User: A lone arginine stands among the loops of this site on Cu-Zn superoxide dismutase from Maricaulaceae.

The target is: MKRPFRTLACTAALGASAFSVPALAADHHQESAHAPDEAHATLIDRARNEIGHARFQQGPTGVLITIELDTPVQSAHGWHGVHLHMIGDCSNEDFTSSGGHINPSSHEHGLLNAEGPDNADLPNIYVHEDGALRAQVFTDRVSLHGEYDAPALLDDNGSALVIHDNQDDHSSQPIGGAGARHVCGVIEASR

My starting minibinder, 82 residues long, is: GPEVEVKKTKNYIIIVISHKGYEFILTFNGGDEKNVRKAEELLERFLEFAAENDPEDPDYYKKISEEFGEFLKYADIQYQSV

Co-folded model of the target and the binder:
């Protein structure tokens, strides 16, 4: 049987995975030929209740982060600091298992600090009196897979999104007075 | 005395020190033997520092930077009240 094997050339097999497509997220073999364009995190409180979700969408110059809290966080009304931590591990009681902030640039903390920001710095989010939150924030200082030479959220150690007890003042060291880790979510590739 | 917990991953060493109502989180990049020795050295010196300095001091992190600046190339130092 000589035909099929030579004609295997036919087989798109050849190109499929490699040339597919672009950030055309949806098309083709959904298992795009490139790395996933999205990640997500299930957000838990210290009692390990699932209280919300975050979605991470890789754009051409940065990551768009959508944060949703579905269940009121006790005593959570007000502004809260939010940071990206270097280890995807929310397993211990106070979330210190997530390690420190993502900061290979070795900058100081703070969006309003002339010696900052670090890679993990994000704006505060505001939790309303009923505990609801929906927010979108954007950063060009991290990426999902190392795009534009930014540190990857989806590296071998993963990453975590952490919401702190207090507001971040965006300048004081080491974390703007944000305080203890109140909410943690391991960042995982979608699909 | 202070309580110390150490967690090692493939690429990180995390040291959590609980002392007098504060937690200090020291995170090191890398897990090779050279970095393990640096982590042990920092822990030893930081315990001494933590015993002699008050985290409520507005200059506390500045003192950390001045004394441990060499380690900040390899490590992150955070602290929080508990």
């Amino acid at each position: 049987m000589k035909r099929p094997f030579r004609t295997l050339a036919c087989t798109a097999a050849l190109g499929a995975s490699a040339f597919s497509v672009p950030a055309l997220a949806a098309d083709h073999h959904q298992e795009s030929a490139h790395a996933p364009d999205e990640a997500h995190a299930t957000l838990i409180d210290r009692a390990r209740n699932e209280i919300g979700h975050a979605r991470f969408q890789q754009g051409p110059t940065g990551v768009l982060i959508t944060i949703e809290l579905d269940t009121p966080v006790q005593s959570a009304h007000g502004w809260h600091g939010v940071h990206l931590h270097m280890i995807g591990d929310c397993s211990n009681e106070d979330f210190t298992s997530s390690g420190g902030h993502i900061n290979p640039s070795s900058h100081e903390h703070g969006l309003l600090n002339a010696e900052g920001p670090d890679n993990a710095d994000l704006p505060n989010i505001y939790v309303h009196e009923d505990g609801a939150l929906r927010a979108q924030v954007f950063t060009d200082r991290v990426s999902l897979h190392g795009e534009y030479d930014a540190p990857a959220l989806l590296d071998d150690n993963g990453s975590a999104l952490v919401i702190h007890d207090n507001q971040d003042d965006h300048s004081s060291q080491p974390i703007g007075g944000a305080g203890a880790r109140h909410v943690c979510g391991v960042i995982e590739a979608s699909r | 005395g202070p309580e110390v917990e150490v967690k090692k991953t493939k690429n990180y060493i995390i040291i959590v020190i609980s002392h007098k109502g504060y937690e200090f989180i020291l995170t090191f990049n890398g897990g090779d033997e050279k970095n393990v020795r640096k982590a042990e050295e920092l822990l030893e010196r930081f315990l001494e520092f933590a015993a002699e300095n008050d985290p409520e001091d507005p200059d506390y992190y500045k003192k950390i930077s001045e004394e441990f600046g060499e380690f900040l190339k390899y490590a992150d130092i955070q602290y929080q009240s508990v």

How do they meet?

Advisor: Mainly through binder strands lying against target loops. All structures and binding outcomes here are computational estimates, and none has been measured.

User: The first trial combines p.Glu23Asn and p.Gln80Glu. Binder Glu23 sits near target Asp94, while binder Gln80 rests against target Gly179 and Ala180. Where does the variant land relative to the start?

Advisor: Far above it in the predictions, so it becomes the parent sequence. Binder Asn23 hydrogen-bonds to target Asp94 and touches Thr96, while binder Glu80 adds a salt bridge to target Arg181. Removing a repulsion and pairing opposite charges probably help, though their shares cannot be separated.

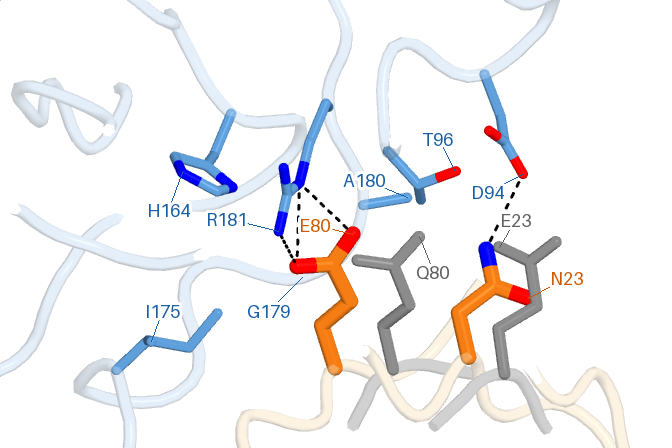
Substitutions p.Gln80Glu and p.Glu23Asn, old side chains gray and new ones orange, with target residues including Asp94, Thr96 and Arg181 in blue. Each close-up shows one of several predicted models, with close polar atoms joined by dashes; the text goes by what most predictions agree on, which may be fewer bonds.

User: I'm considering ordering p.Ser81Met. Binder Ser81, on strand 4, shares a backbone hydrogen bond with target Ala180. Is binding better or worse?

Advisor: Far worse, as modelled, so serine stays. Methionine only grazes target Ala180, and the bond disappears. That loss alone may not explain the drop; the longer side chain possibly fits poorly here.

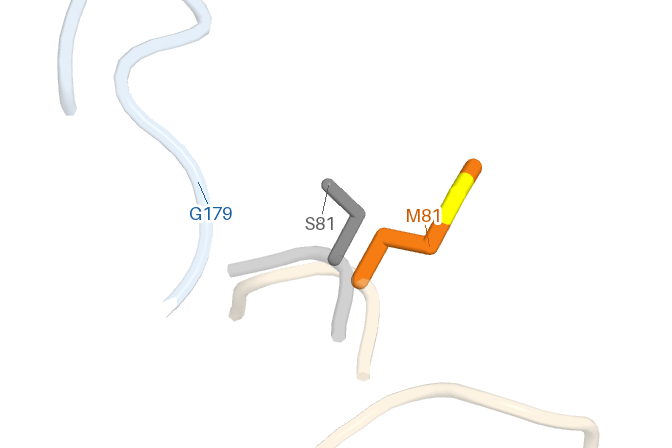
Substitution p.Ser81Met with target Gly179.

User: Binder Lys7 forms a salt bridge with target Asp89, and binder Tyr79 lies against target Pro174. What would you expect p.Lys7Gln with p.Tyr79Phe to do to binding?

Advisor: Probably weaken it greatly; neither is kept. The modelled binder shifts, its Gln7 meeting target Ser97 and its Phe79 still meeting target Pro174. This trial cannot assign the loss to either substitution.

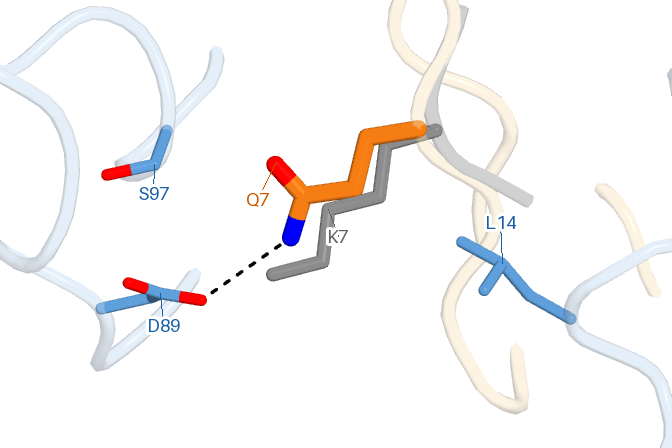
Substitution p.Lys7Gln, with the old binder laid onto the new pose, and target Leu14, Asp89 and Ser97.

User: Binder Tyr12, on strand 2, touches target Ile87 and hydrogen-bonds to Asp89. What happens to affinity with p.Tyr12Trp?

Advisor: Predicted affinity falls sharply, so tyrosine stays. Tryptophan reaches target Met86, Ile87 and Asn157 but lacks the hydrogen bond, and binder Ile14, Asp76 and Gln78 lose contacts. The larger ring may disturb the surrounding fit.

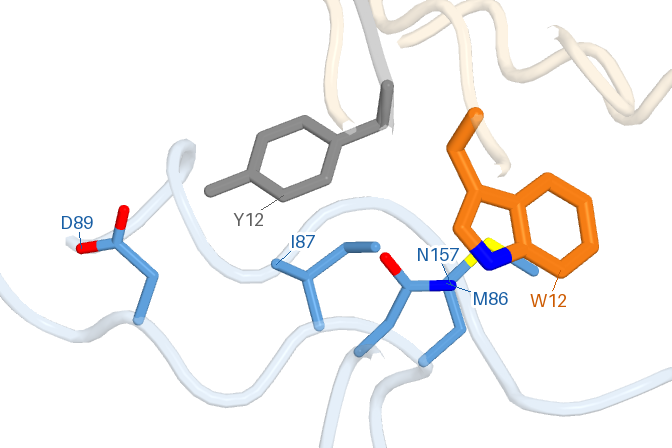
Substitution p.Tyr12Trp with target Met86, Ile87, Asp89 and Asn157.

User: Binder Ile14 sits against target Ile87 and Ser97, and binder Tyr79 against target Pro174. Is p.Ile14His with p.Tyr79Phe tighter or looser than the parent sequence?

Advisor: Much looser, by prediction, and both are dropped. Binder His14 touches target Ile87 and Gly99 and hydrogen-bonds to the Thr96 backbone, while binder Phe79 keeps the proline contact. A polar ring may suit target Ile87 poorly, but losing the tyrosine hydroxyl could also matter.

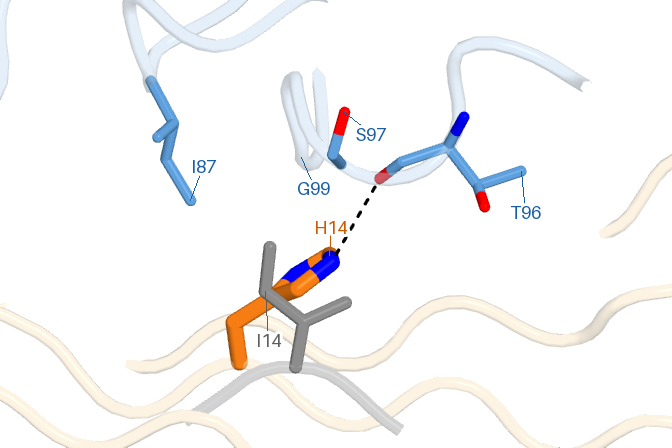
Substitution p.Ile14His with target Ile87, Thr96, Ser97 and Gly99.

User: Binder Glu80 pairs with target Arg181 and touches Gly179 and Ala180. Where does p.Glu80Arg land?

Advisor: Far below the parent sequence in predicted binding, so glutamate stays. The variant cannot be placed reliably on the target. The likely cause is a positive charge facing target Arg181, turning attraction into repulsion.

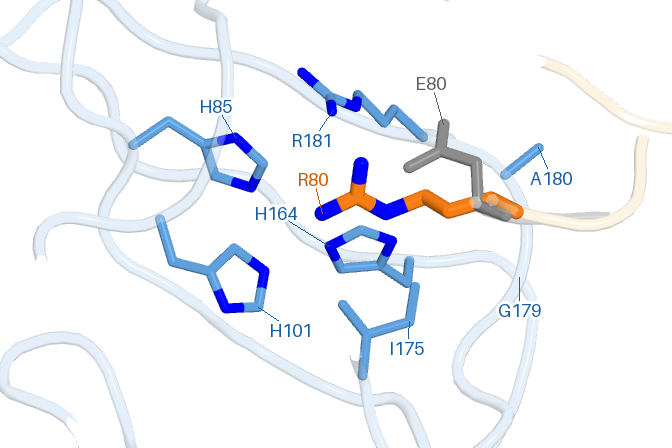
Substitution p.Glu80Arg, laid onto the earlier design's pose, with target residues including Gly179, Ala180 and Arg181.

User: Suppose I order p.Ile14Leu with p.Tyr60Leu. Binder Ile14 touches target Ile87 and Ser97; binder Tyr60, in helix 2, has no lasting target contact. Better or worse?

Advisor: Better; computed binding improves, and this becomes the parent sequence. Binder Leu14 keeps the same partners, and Leu60 stays off the target. Binder Thr27 gains a hydrogen bond to the target Gly100 backbone, and binder Asn29 meets target Met86, although binder Asp76 leaves that methionine and binder Ser81 loses its backbone bond. The sheet may settle differently, through either substitution.

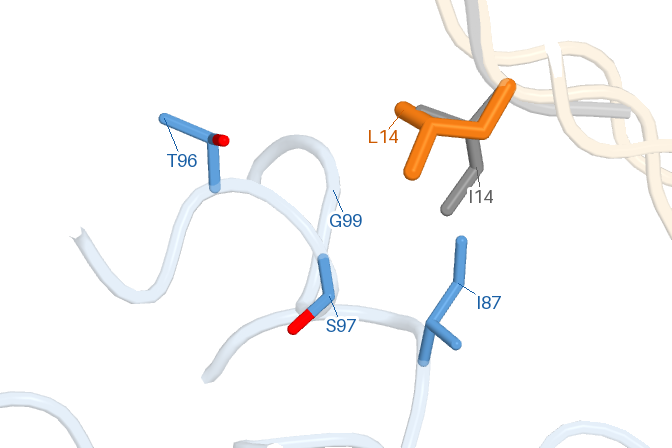
Substitution p.Ile14Leu, with the old binder laid onto the new pose, and target Ile87, Thr96, Ser97 and Gly99.

User: What should p.Glu5Asp with p.Asn23Tyr do to binding? Binder Glu5 has no stable target partner, while binder Asn23 contacts target Asp94 and Thr96.

Advisor: Probably nothing, the predictions say, so the parent sequence stands. Tyrosine also hydrogen-bonds to target Asp94 and touches Thr96, suggesting that neutral donors of different sizes fit here.

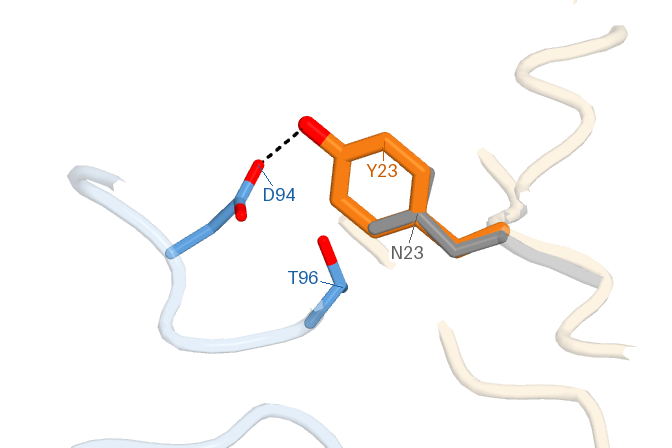
Substitution p.Asn23Tyr with target Asp94 and Thr96.

User: Binder Lys7 pairs with target Asp89; binder Gln78 hydrogen-bonds to target His101 and touches Ile175. What happens to affinity with p.Lys7Val and p.Gln78Asp?

Advisor: Modelled affinity holds steady, and neither is kept. Binder Val7 has no lasting contact, and binder Asp78 retains only target Ile175. The salt bridge and hydrogen bond both appear dispensable.

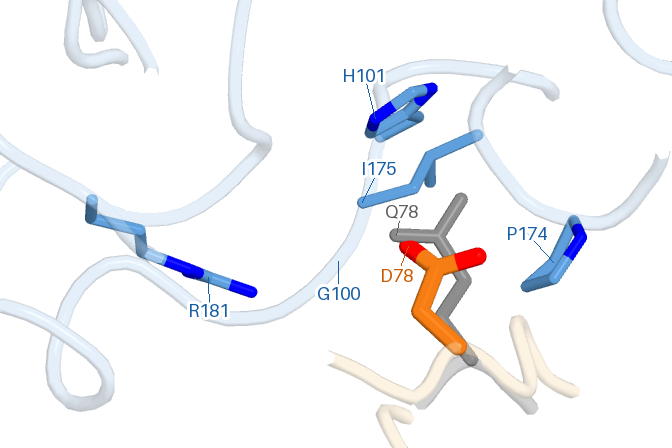
Substitution p.Gln78Asp with target residues including His101 and Ile175.

User: Binder Asp59 lies in a loop without steady target contact. Is p.Asp59Glu tighter or looser?

Advisor: Neither; predicted affinity matches the parent sequence, which stays. Glutamate keeps the charge and likewise finds no partner.

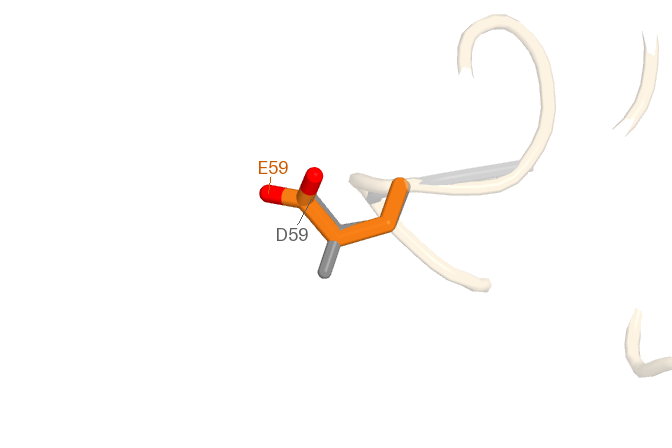
Substitution p.Asp59Glu, with no target residue near enough to draw.

User: Where does p.Glu3Gln with p.Lys10Val land? Neither binder Glu3, on strand 1, nor Lys10, in a loop, consistently touches the target.

Advisor: On par in the predictions, and neither carries forward. Both replacements also stay unengaged, which probably explains why removing these charges matters little.

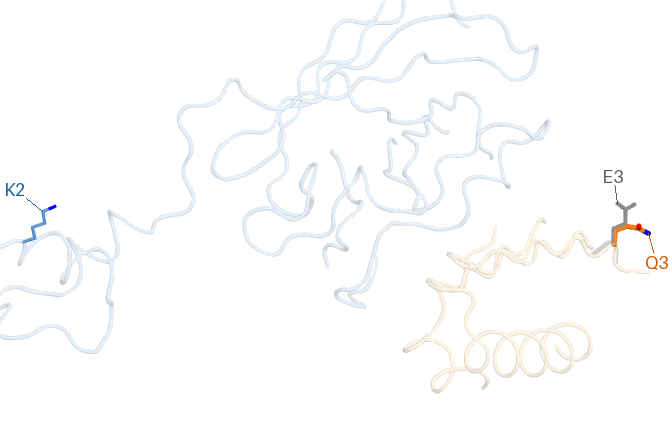
Substitution p.Glu3Gln with target Lys2.

User: I'm weighing an order for p.Gln78Glu. Binder Gln78 contacts target His101 and Ile175. Does the variant bind better or worse?

Advisor: About the same, as computed, so glutamine stays. Glutamate keeps those partners and adds a hydrogen bond to the target His101 backbone and a salt bridge to Arg181. The cost of stripping water from the charge may offset these gains.

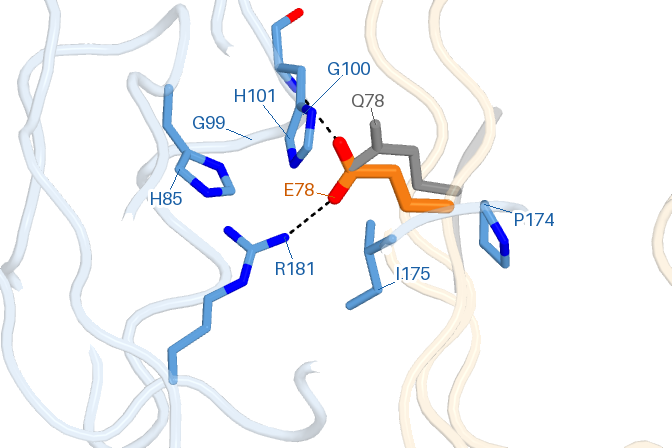
Substitution p.Gln78Glu with target residues including His101, Ile175 and Arg181.

User: What do you expect from p.Leu47Ile with p.Gln78Asp? Binder Leu47, in helix 1, is off the interface, while binder Gln78 meets target His101 and Ile175.

Advisor: No change in binding is expected, and the parent sequence remains. Binder Ile47 finds no target partner, and the aspartate again keeps target Ile175 while losing His101, so position 78 seems tolerant.

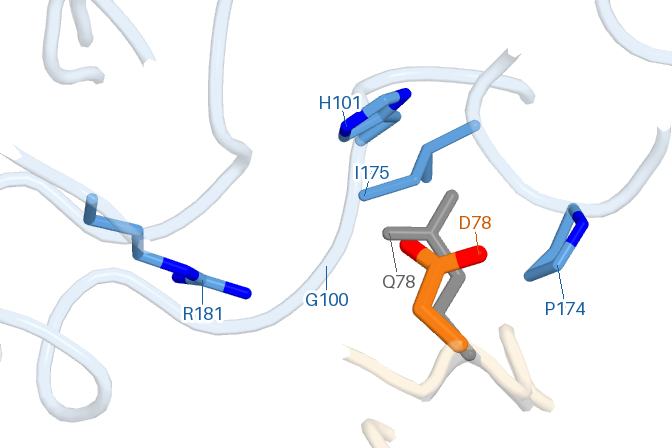
Substitution p.Gln78Asp with target Gly100, His101, Pro174, Ile175 and Arg181.

User: Binder loop residue Asn11 touches target Asp156, and binder Leu47 has no steady target partner. What happens to affinity with p.Asn11Asp and p.Leu47Phe?

Advisor: Predicted affinity holds, and neither is adopted. Binder Phe47 stays off the interface, while binder Asp11 remains against target Asp156 despite their like charges. Water around the loops may soften the repulsion.

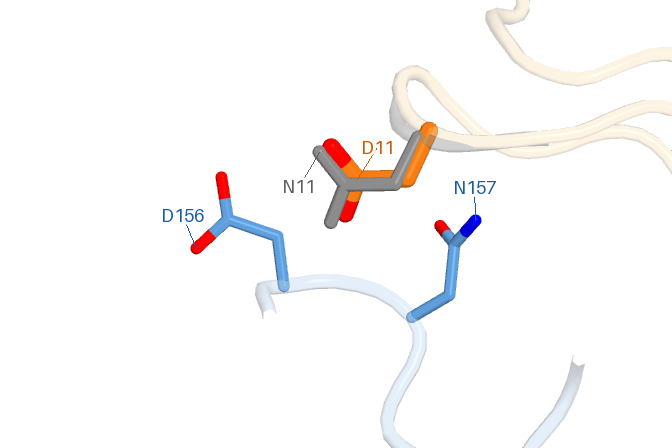
Substitution p.Asn11Asp with target Asp156 and Asn157.

User: Binder Asp76, on strand 4, only brushes target Gly100 and His101. Is p.Asp76Val tighter or looser?

Advisor: Tighter, by prediction, and it becomes the parent sequence. Valine settles against target Met86, which binder Asn29 leaves. The backbone of binder Leu72 hydrogen-bonds to target Ser106, and binder Gln78 reaches target Pro174 and the His101 backbone. A nonpolar, strand-favoring side chain probably suits the methionine better than a carboxylate does.

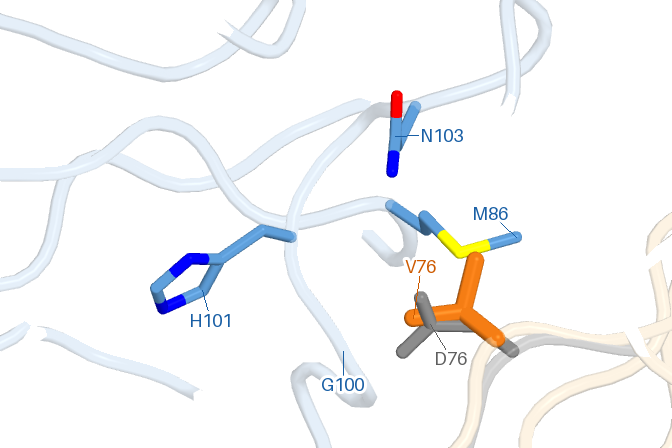
Substitution p.Asp76Val with target Met86, Gly100, His101 and Asn103.

User: Binder Lys7 pairs with target Asp89, and binder Ile25, on strand 3, covers target Thr96 and Gly99. Where does p.Lys7Glu with p.Ile25Val land?

Advisor: Level with the parent sequence in modelled binding, so neither is kept. Binder Val25 retains both partners, while binder Glu7 sits near the like-charged target Asp89. Charge at position 7 again appears to matter little.

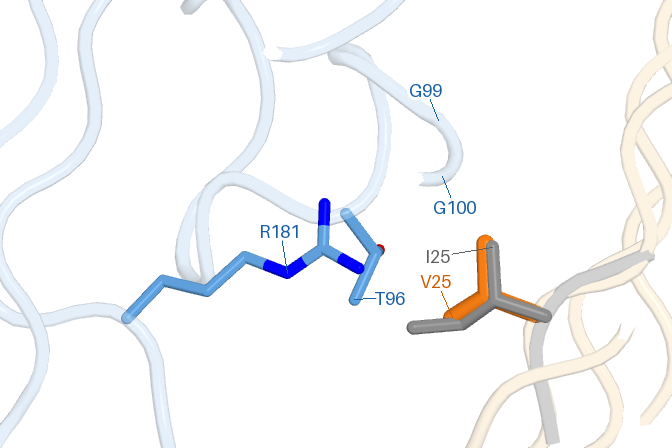
Substitution p.Ile25Val with target Thr96, Gly99, Gly100 and Arg181.

User: Binder Tyr79 leans on target Pro174. If I order p.Tyr79Trp, is binding better or worse?

Advisor: Neither; it is predicted to be about the same, and tyrosine stays. Tryptophan still covers the proline, as aromatic rings often do, which may be why small contact changes at binder Tyr61 and Glu80 pass without cost.

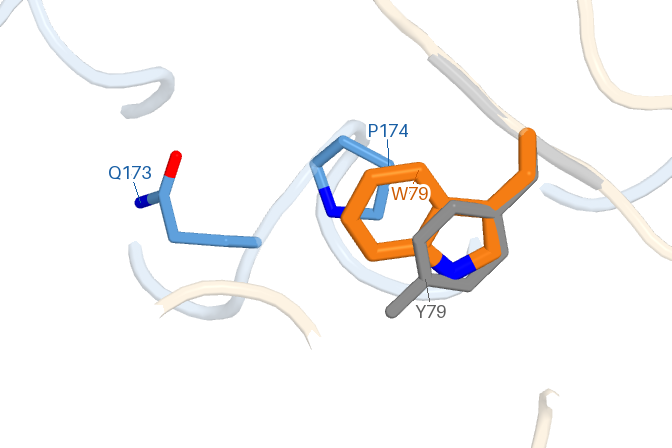
Substitution p.Tyr79Trp with target Gln173 and Pro174.

User: Which design is best overall, and what does this target want?

Advisor: The best carries p.Ile14Leu, p.Glu23Asn, p.Tyr60Leu, p.Asp76Val and p.Gln80Glu, and is predicted to bind far better than the start.

Its sequence is: GPEVEVKKTKNYILIVISHKGYNFILTFNGGDEKNVRKAEELLERFLEFAAENDPEDPDLYKKISEEFGEFLKYAVIQYESV

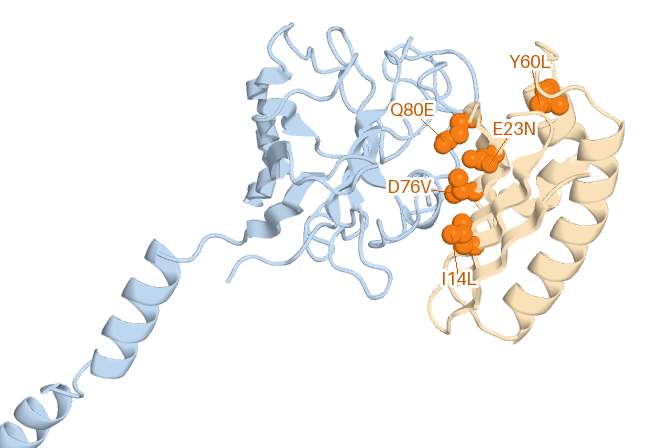
The final complex, target pale blue and binder pale orange, with side chains that differ from the start as orange spheres.

The predictions favor a binder with glutamate at 80 facing target Arg181, valine at 76 against target Met86, and tyrosine at 12 beside target Ile87. Paired substitutions also point, less certainly, to an aliphatic residue at 14 against target Ile87 and a neutral hydrogen-bond donor at 23 near target Asp94. At binder position 79, tyrosine or tryptophan suits target Pro174. Binder positions 7, 11 and 78 tolerate changes in charge, so an added salt bridge is no guarantee of gain.

They disfavor arginine at binder position 80, tryptophan at 12 and methionine at 81. Binder Gln7, His14 and Phe79 also warrant caution: each appears only in pairs predicted to bind much worse, with Phe79 common to both.